Single replacements in a nanobody against a DUF5753 domain-containing protein

The target was a DUF5753 domain-containing protein, with the sequence: MNTWATWTTQGVLAGHGGVRTVEVGVITGDLTLHTMWIDGEARLTVQYSGALDWFTVEGSPVPAADEATAREVHQRMVEAVKTGGGATAPAQG

The starting nanobody, numbered sequentially along the chain and not by an antibody scheme, was: EVKLVESGGGLVQPGGSLRLSCAASGFTSFIEAMAWYRQTPGKQRDLVADIFINGYTRYGDSVKGRFTISRDNTKNTVYLQMNSLKPEDTAVYYCTATEIGGDYTDPDNASWGQGTQVTVSS

Predicted structure:
């Protein structure tokens, strides 16, 4: 039984002010975004594209009752990162 | 084609410990998830533990607190540290890995190893 799904978007060029992460603060540049729907939540992580380390987006996890909601959260996160300004996880998913 | 090689199984006394290892090769993208399942004769395979590329982990209720899953992303290797082993832990243990498949991934894409026997007996 599938109890999880993920979406990964590579090549997201962060806007000025970047995205806020729990582990290392604000990051910017060419980023890869990853959203995991699992256990009723969407968990958002980000890396510098091609790197090995993943960082937790501030505000993650967010509620997601179903896979479709988590996909929407992922798309909103992609747009937020493109905007920059210290983007965080889309609240109120 | 991802290939998975399990090792570390064997015979151990109740209360003992074992560490299982599984090395993945042949992948063409990042490995989203690695997991351990176990199966006793006549039963379905049960999730023992999984670990995701972002560090998230899950454990089956019967092993929580006794088993620890970890992964070394530089070696694409997953480990299962099994402590306080009980006869009920006797099973074939299978390693799995799921590659990131484009922009959407789920567990249907997992590759499976051949399994390693763990026997807990006096």
């Amino acid at each position: 039984m599938n109890t999880w799904a993920t979406w990964t978007t590579q090549g997201v060029l962060a806007g000025h002010g970047g995205v806020r992460t729990v582990e290392v603060g604000v990051i910017t540049g060419d980023l890869t975004l990853h959203t995991m729907w699992i256990d009723g939540e969407a968990r958002l992580t980000v890396q510098y594209s091609g790197a090995l380390d993943w960082f937790t987006v501030e505000g993650s996890p967010v509620p997601a009752a179903d896979e479709a909601t988590a996909r929407e959260v992922h798309q909103r996160m992609v747009e937020a990162v493109k905007t920059g300004g210290g983007a965080t996880a889309p609240a109120q998913g | 084609e991802v290939k998975l090689v399990e090792s570390g199984g064997g015979l151990v006394q109740p209360g003992g410990s074992l560490r299982l290892s599984c090395a993945a090769s042949g992948f063409t993208s990042f490995i989203e998830a690695m997991a351990w399942y176990r199966q006793t004769p006549g039963k379905q395979r049960d999730l023992v533990a999984d670990i995701f590329i972002n560090g998230y982990t899950r454990y089956g209720d019967s092993v929580k607190g006794r088993f620890t899953i970890s992964r070394d992303n530089t070696k694409n290797t997953v480990y299962l540290q099994m402590n306080s082993l009980k006869p009920e832990d006797t099973a074939v243990y299978y390693c799995t890995a799921t590659e990131i498949g484009g922009d959407y991934t789920d567990p249907d894409n997992a590759s499976w190893g051949q399994g390693t026997q763990v026997t807990v007996s006096s």

All structures and effects described here were computed, and none was measured by experiment.

The first variant carried F52R in CDR2 of the binder, where the phenylalanine lay against Trp4, Met36 and Ile38 of the target. It was predicted to bind far worse, and the starting sequence remained the working design. The variant could not be placed reliably on the target, so its contacts were unknown. A flexible, charged side chain was probably a poor substitute for a flat ring on this nonpolar patch.

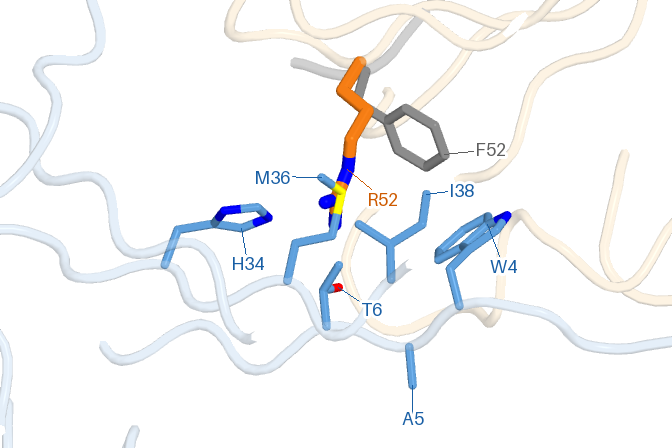
F52R laid onto the earlier design's pose, with the old side chain in gray, the new one in orange and target residues, including Trp4, Met36 and Ile38, in blue. These views use one predicted model apiece and draw its polar contacts as dashes; the text goes by what most predictions agree on, which may be fewer bonds.

F52L exchanged the same ring, with its contacts to target Trp4, Met36 and Ile38, for a smaller aliphatic side chain. This variant was also expected to be a much weaker binder and was set aside. Again no dependable binding arrangement emerged. Because leucine is nonpolar, the result suggested that hydrophobicity alone was insufficient and that the size or flat shape of the ring mattered.

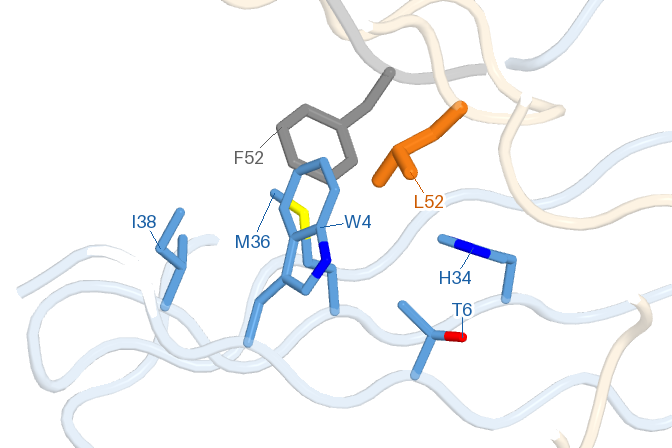
F52L in the binder, with target Trp4, Thr6, His34, Met36 and Ile38.

In CDR3, Y104R replaced a tyrosine that rested on target Ala5, Trp7 and Glu67 and formed a hydrogen bond with the glutamate. The replacement was predicted to be beneficial and entered the working design. Arg104 kept the contact with Trp7 and formed a salt bridge with Glu67, which lies in a target helix. Elsewhere, binder Leu47 and Arg58 reached target Met1, and Arg58 gained a hydrogen bond to the backbone of target Asn2. A more polar, nitrogen-bearing donor may have suited the acidic neighbor better than a phenol did, although the distant contacts could also have contributed.

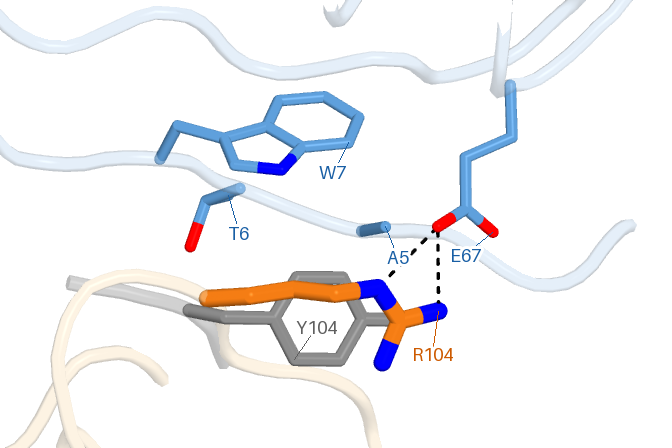
Y104R in the binder, with target Ala5, Thr6, Trp7 and Glu67.

R104H then put histidine in place of the arginine that touched target Trp7 and paired with Glu67. The variant was predicted to bind about as well as the working design, which kept Arg104. His104 still lay against Trp7 and made a hydrogen bond to Glu67. A full salt bridge therefore seemed unnecessary, as either nitrogen-bearing side chain could engage the glutamate while covering the tryptophan.

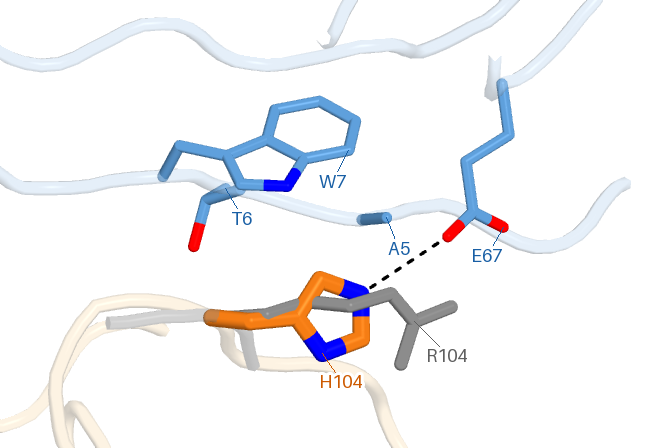
R104H in the binder, beside target Trp7 and Glu67.

P107R changed a CDR3 proline that sat against target Trp4. Its predicted effect was neutral, and the proline was retained. Arg107 maintained the Trp4 contact, while binder Arg58 lost its contact with target Met1 and its salt bridge with target Asp39. The long arginine side chain probably supplied enough surface to stand in for the proline ring.

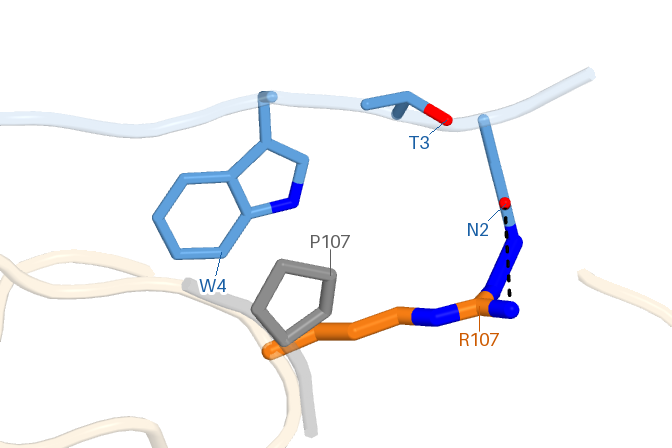
P107R in the binder, near target Asn2, Thr3 and Trp4.

N54F introduced a ring at a CDR2 position where asparagine touched target His34. The variant was expected to be neither a stronger nor a weaker binder and was not carried forward. Phe54 contacted both His34 and Thr45 of the target, and the surrounding interface shifted. Among other changes, binder Arg58 and Asp106 gained hydrogen bonds to target Thr3 and Asn2, respectively, while binder Leu47 and Arg58 left target Met1 and binder Tyr56 left target Met36. These gains and losses may have cancelled.

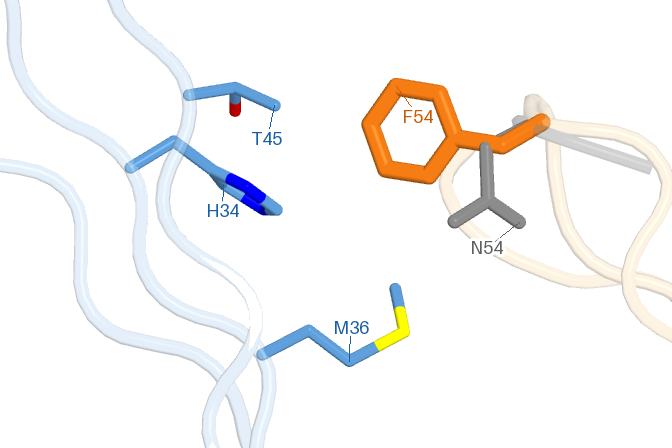
N54F, with the old binder laid onto the new pose, beside target His34, Met36 and Thr45.

F52Y added a hydroxyl to the CDR2 ring that lay on target Trp4, Met36 and Ile38. Predicted binding was essentially unchanged, and Phe52 stayed. Tyr52 preserved those contacts and added a hydrogen bond to Trp4, which brought no evident benefit. Taken with the arginine and leucine variants, this pointed to the aromatic ring as the important feature of the position.

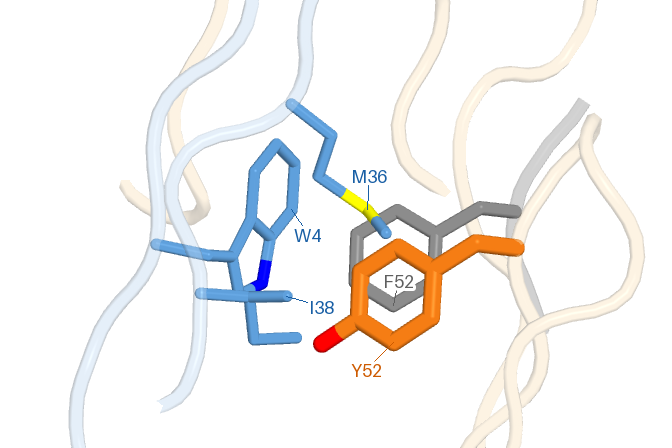
F52Y in the binder, with target Trp4, Met36 and Ile38.

D103S removed the charge from a CDR3 residue whose backbone was hydrogen-bonded to that of target Thr8. The replacement was predicted to be neutral and was not adopted. Ser103 made the same bond, and the only loss was the contact between binder Arg58 and target Met1. An interaction made through the main chain would plausibly depend little on the side chain.

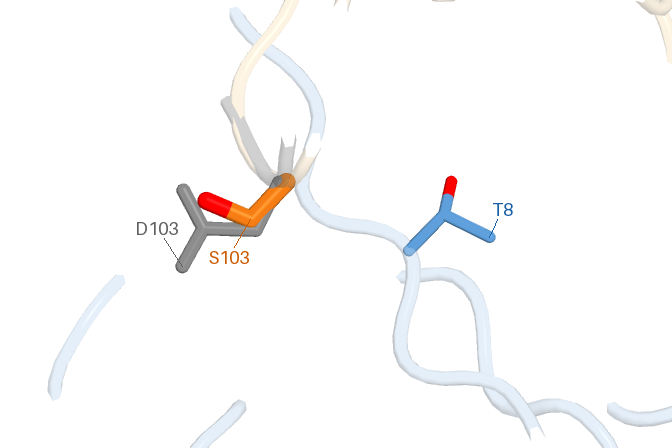
D103S in the binder, next to target Thr8.

In CDR1, E32L replaced a glutamate that fitted against target Trp4, Thr6 and His34 and formed hydrogen bonds with the latter two. It was predicted to destabilize the complex, so Glu32 was kept. Leu32 only grazed target Thr6, Thr8 and His34. The binder also lost the contacts of Leu47 and Arg58 with target Met1 and of Thr105 with target Trp4. The leucine side chain cannot accept hydrogen bonds, which probably made it a poor partner for these polar strand residues.

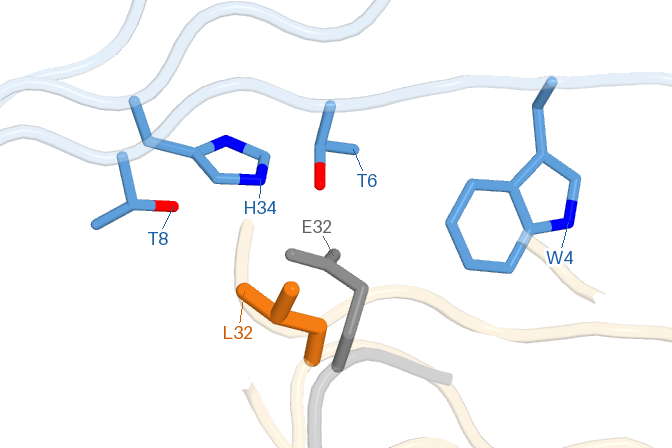
E32L in the binder, with target Trp4, Thr6, Thr8 and His34.

I100Q placed a polar side chain in CDR3 where isoleucine made only glancing contact with target Thr8. The variant was an equivalent predicted binder, and the working design was left as it was. Gln100 was similarly peripheral to Thr8, suggesting that neither side chain contributed much to the interface.

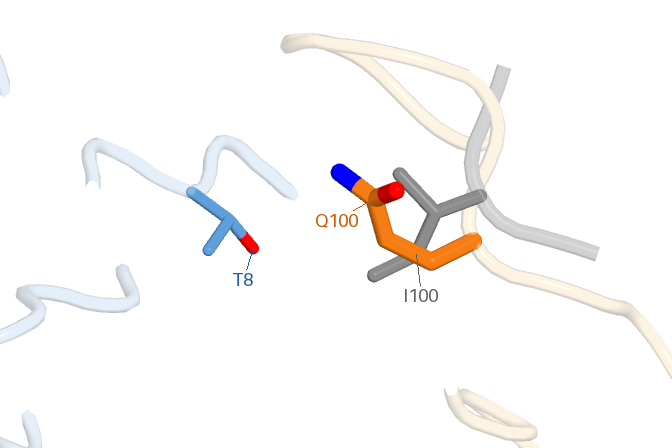
I100Q in the binder, near target Thr8.

Y56Q altered the CDR2 tyrosine that spanned target Met36, Ile38 and Arg43 and formed a hydrogen bond with target Asp39. This variant was predicted to bind worse and was dropped. Gln56 still touched Met36 and Arg43 and hydrogen-bonded to the arginine, but it no longer engaged Ile38 or Asp39. Binder Arg58 also lost its salt bridge with Asp39. The new polar contact apparently could not make up for the broad surface of the ring.

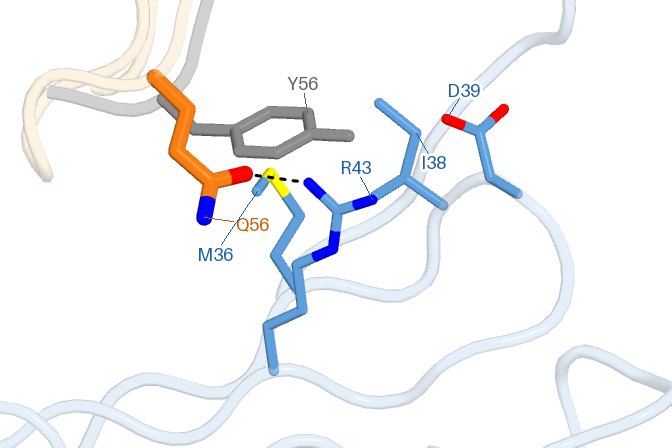
Y56Q in the binder, with target Met36, Ile38, Asp39 and Arg43.

T105P replaced a CDR3 threonine that leaned on target Trp4 and shared a backbone hydrogen bond with target Thr6. The change was predicted to be deleterious, and Thr105 remained. Pro105 kept the Trp4 contact, but the bond to Thr6 disappeared, as did the one between binder Asp103 and target Thr8. Proline lacks an amide hydrogen and restricts the main chain, so it probably disrupted the pairing of the loop with this target strand. It also removed the threonine hydroxyl.

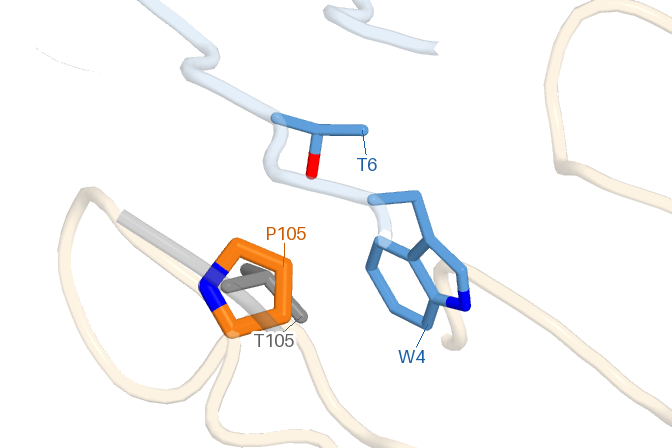
T105P in the binder, beside target Trp4 and Thr6.

F30S put a small polar residue in CDR1 in place of a phenylalanine that just brushed target Gln10. The variant was expected to be a stronger binder and became the working design, now carrying F30S/Y104R. Ser30 had no persistent contact with the target, so the contacts did not explain the gain. Removing a bulky, little-used ring may have helped the loop settle.

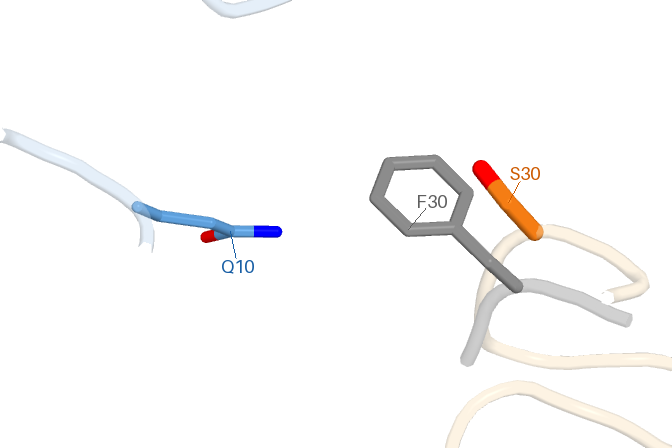
F30S in the binder, with target Gln10.

D103E lengthened the acidic CDR3 residue that paired through its backbone with target Thr8. It was predicted neither to stabilize nor to destabilize the complex, and Asp103 was retained. Glu103 kept the backbone bond and added a hydrogen bond to target Gln75, while binder Asp106 and Pro107 gained contacts with target Asn2. Polar contacts compete with water and may have added little here. As with serine, the preserved main-chain bond seemed to be what counted.

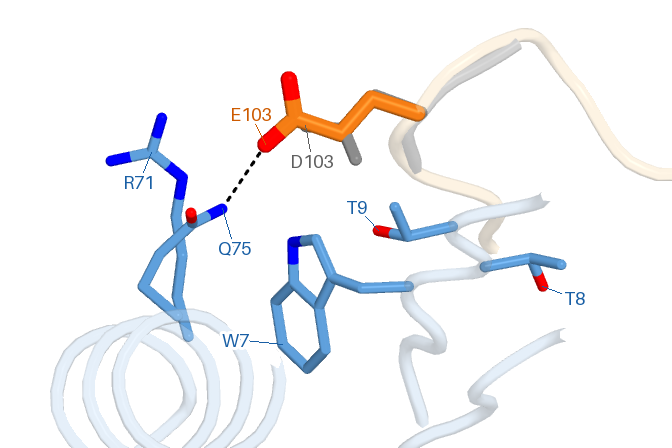
D103E in the binder, with target Trp7, Thr8, Thr9, Arg71 and Gln75.

T105V swapped a hydroxyl for a methyl group on the threonine that touched target Trp4 and bonded to the backbone of target Thr6. The result was a poorer predicted binder, which was not kept. Val105 preserved both interactions, and binder Ile100 gained a contact with target Thr8, so the contacts offered no clear cause. With proline and valine both unfavorable, the hydroxyl may have mattered, perhaps by supporting the shape or hydration of the loop.

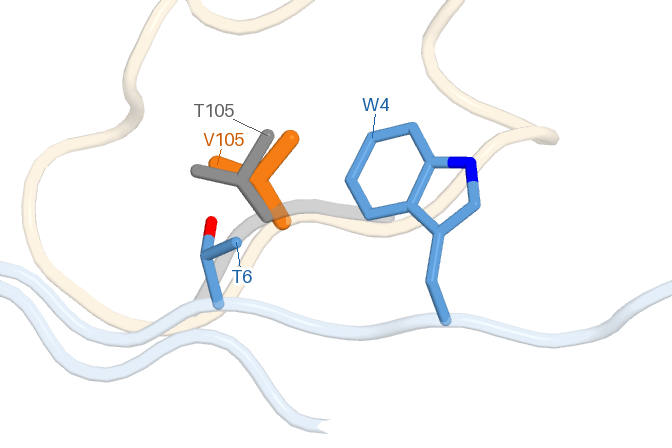
T105V in the binder, beside target Trp4 and Thr6.

T98V made the same chemical exchange at another CDR3 threonine, which also lay against target Trp4. This replacement was predicted to stabilize the complex and joined F30S/Y104R in the working design. Val98 touched the same tryptophan and acquired no new partner. A fully nonpolar side chain of similar shape probably matched the indole ring better and avoided the cost of shielding a hydroxyl from water.

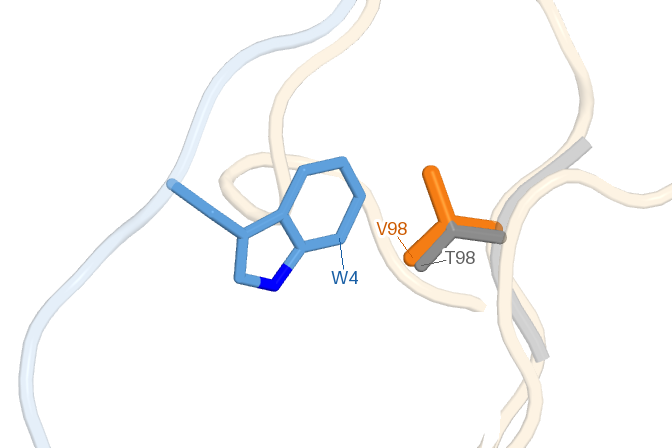
T98V in the binder, next to target Trp4.

E32L was then made in this updated background, where the glutamate still contacted target Trp4 and hydrogen-bonded to target Thr6 and His34. The variant was again predicted to bind worse, and Glu32 stayed. This time Leu32 fitted against all of those residues, though without the hydrogen bonds. Binder Ile100 and Thr105 gained contacts with target Thr8 and Thr6, but binder Ile53 and Asn54 lost target His34, and Asn54 also lost target Thr45. Leucine was thus unfavorable whether or not it fitted closely, which implicated the polar bonds of the glutamate.

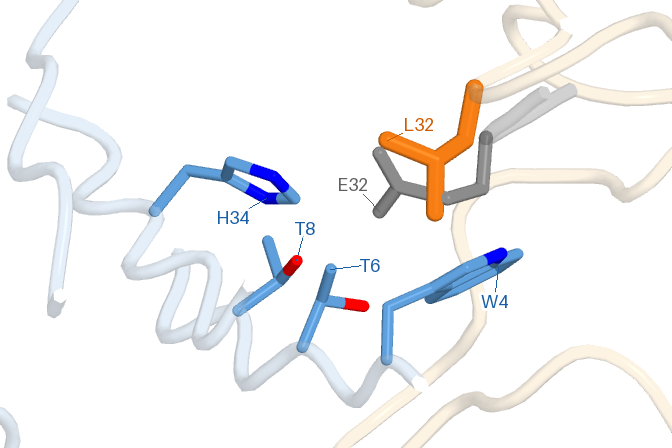
E32L in the updated binder, with target Trp4, Thr6, Thr8 and His34.

Y56V put a short, branched side chain in place of the CDR2 tyrosine, which at this stage covered target Met36, Ile38 and Arg43. The variant was expected to be a weaker binder and was set aside. Val56 reached only Met36. Both valine and glutamine gave up Ile38, suggesting that the position needed the reach and breadth of a ring.

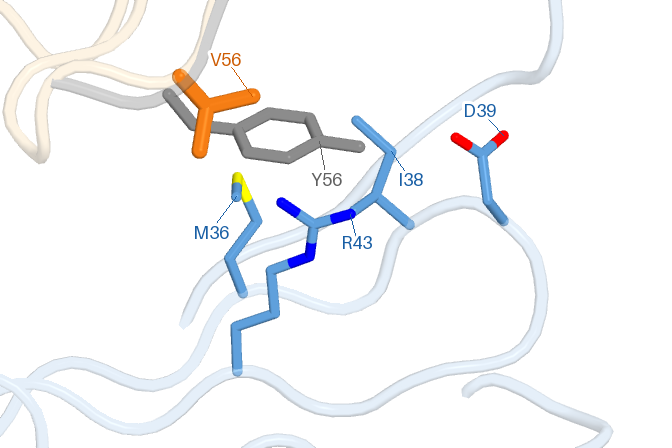
Y56V in the binder, with target Met36, Ile38, Asp39 and Arg43.

The best design overall carried F30S/T98V/Y104R. It had a confidently modelled interface and was predicted to bind far better than the starting nanobody. Its sequence was: EVKLVESGGGLVQPGGSLRLSCAASGFTSSIEAMAWYRQTPGKQRDLVADIFINGYTRYGDSVKGRFTISRDNTKNTVYLQMNSLKPEDTAVYYCTAVEIGGDRTDPDNASWGQGTQVTVSS

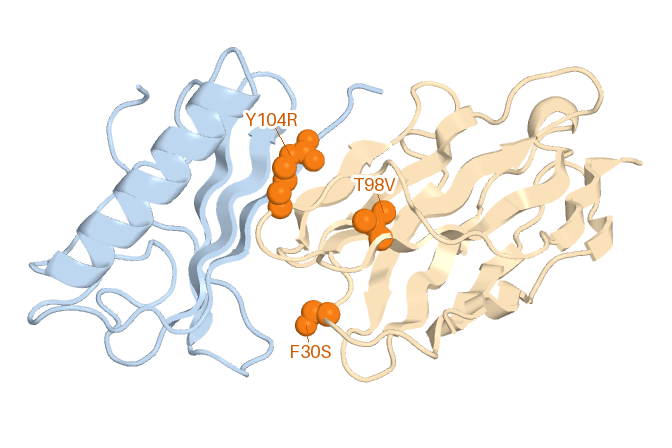
The whole final complex, with the target in pale blue, the binder in pale orange and the side chains changed by F30S/T98V/Y104R as orange spheres.

Overall, the predictions favored a binder that surrounded target Trp4, here with Glu32, Ala33, Phe52, Val98, Thr105 and Pro107, and covered target Met36 and Ile38 with aromatic rings. In the binder, position 52 was best served by phenylalanine or tyrosine, position 56 by tyrosine, and position 98 by nonpolar valine. The polar parts of the site favored binder Glu32 as a hydrogen-bond partner for target Thr6 and His34, and arginine or histidine at binder position 104 beside target Trp7 and Glu67. Binder residues 103 and 105 paired through their backbones with target Thr8 and Thr6, with threonine preferred at 105. At the margin, serine was favored over phenylalanine at binder position 30, while positions 54, 100, 103 and 107 tolerated the replacements tried.

The predictions argued against removing the binder's rings at 52 or 56, exchanging Glu32 for a nonpolar residue, and placing proline or valine at 105. They gave no general reward for added hydrophobicity or extra hydrogen bonds: even beside the same target tryptophan, changing threonine to valine was predicted to be beneficial at one position and deleterious at another.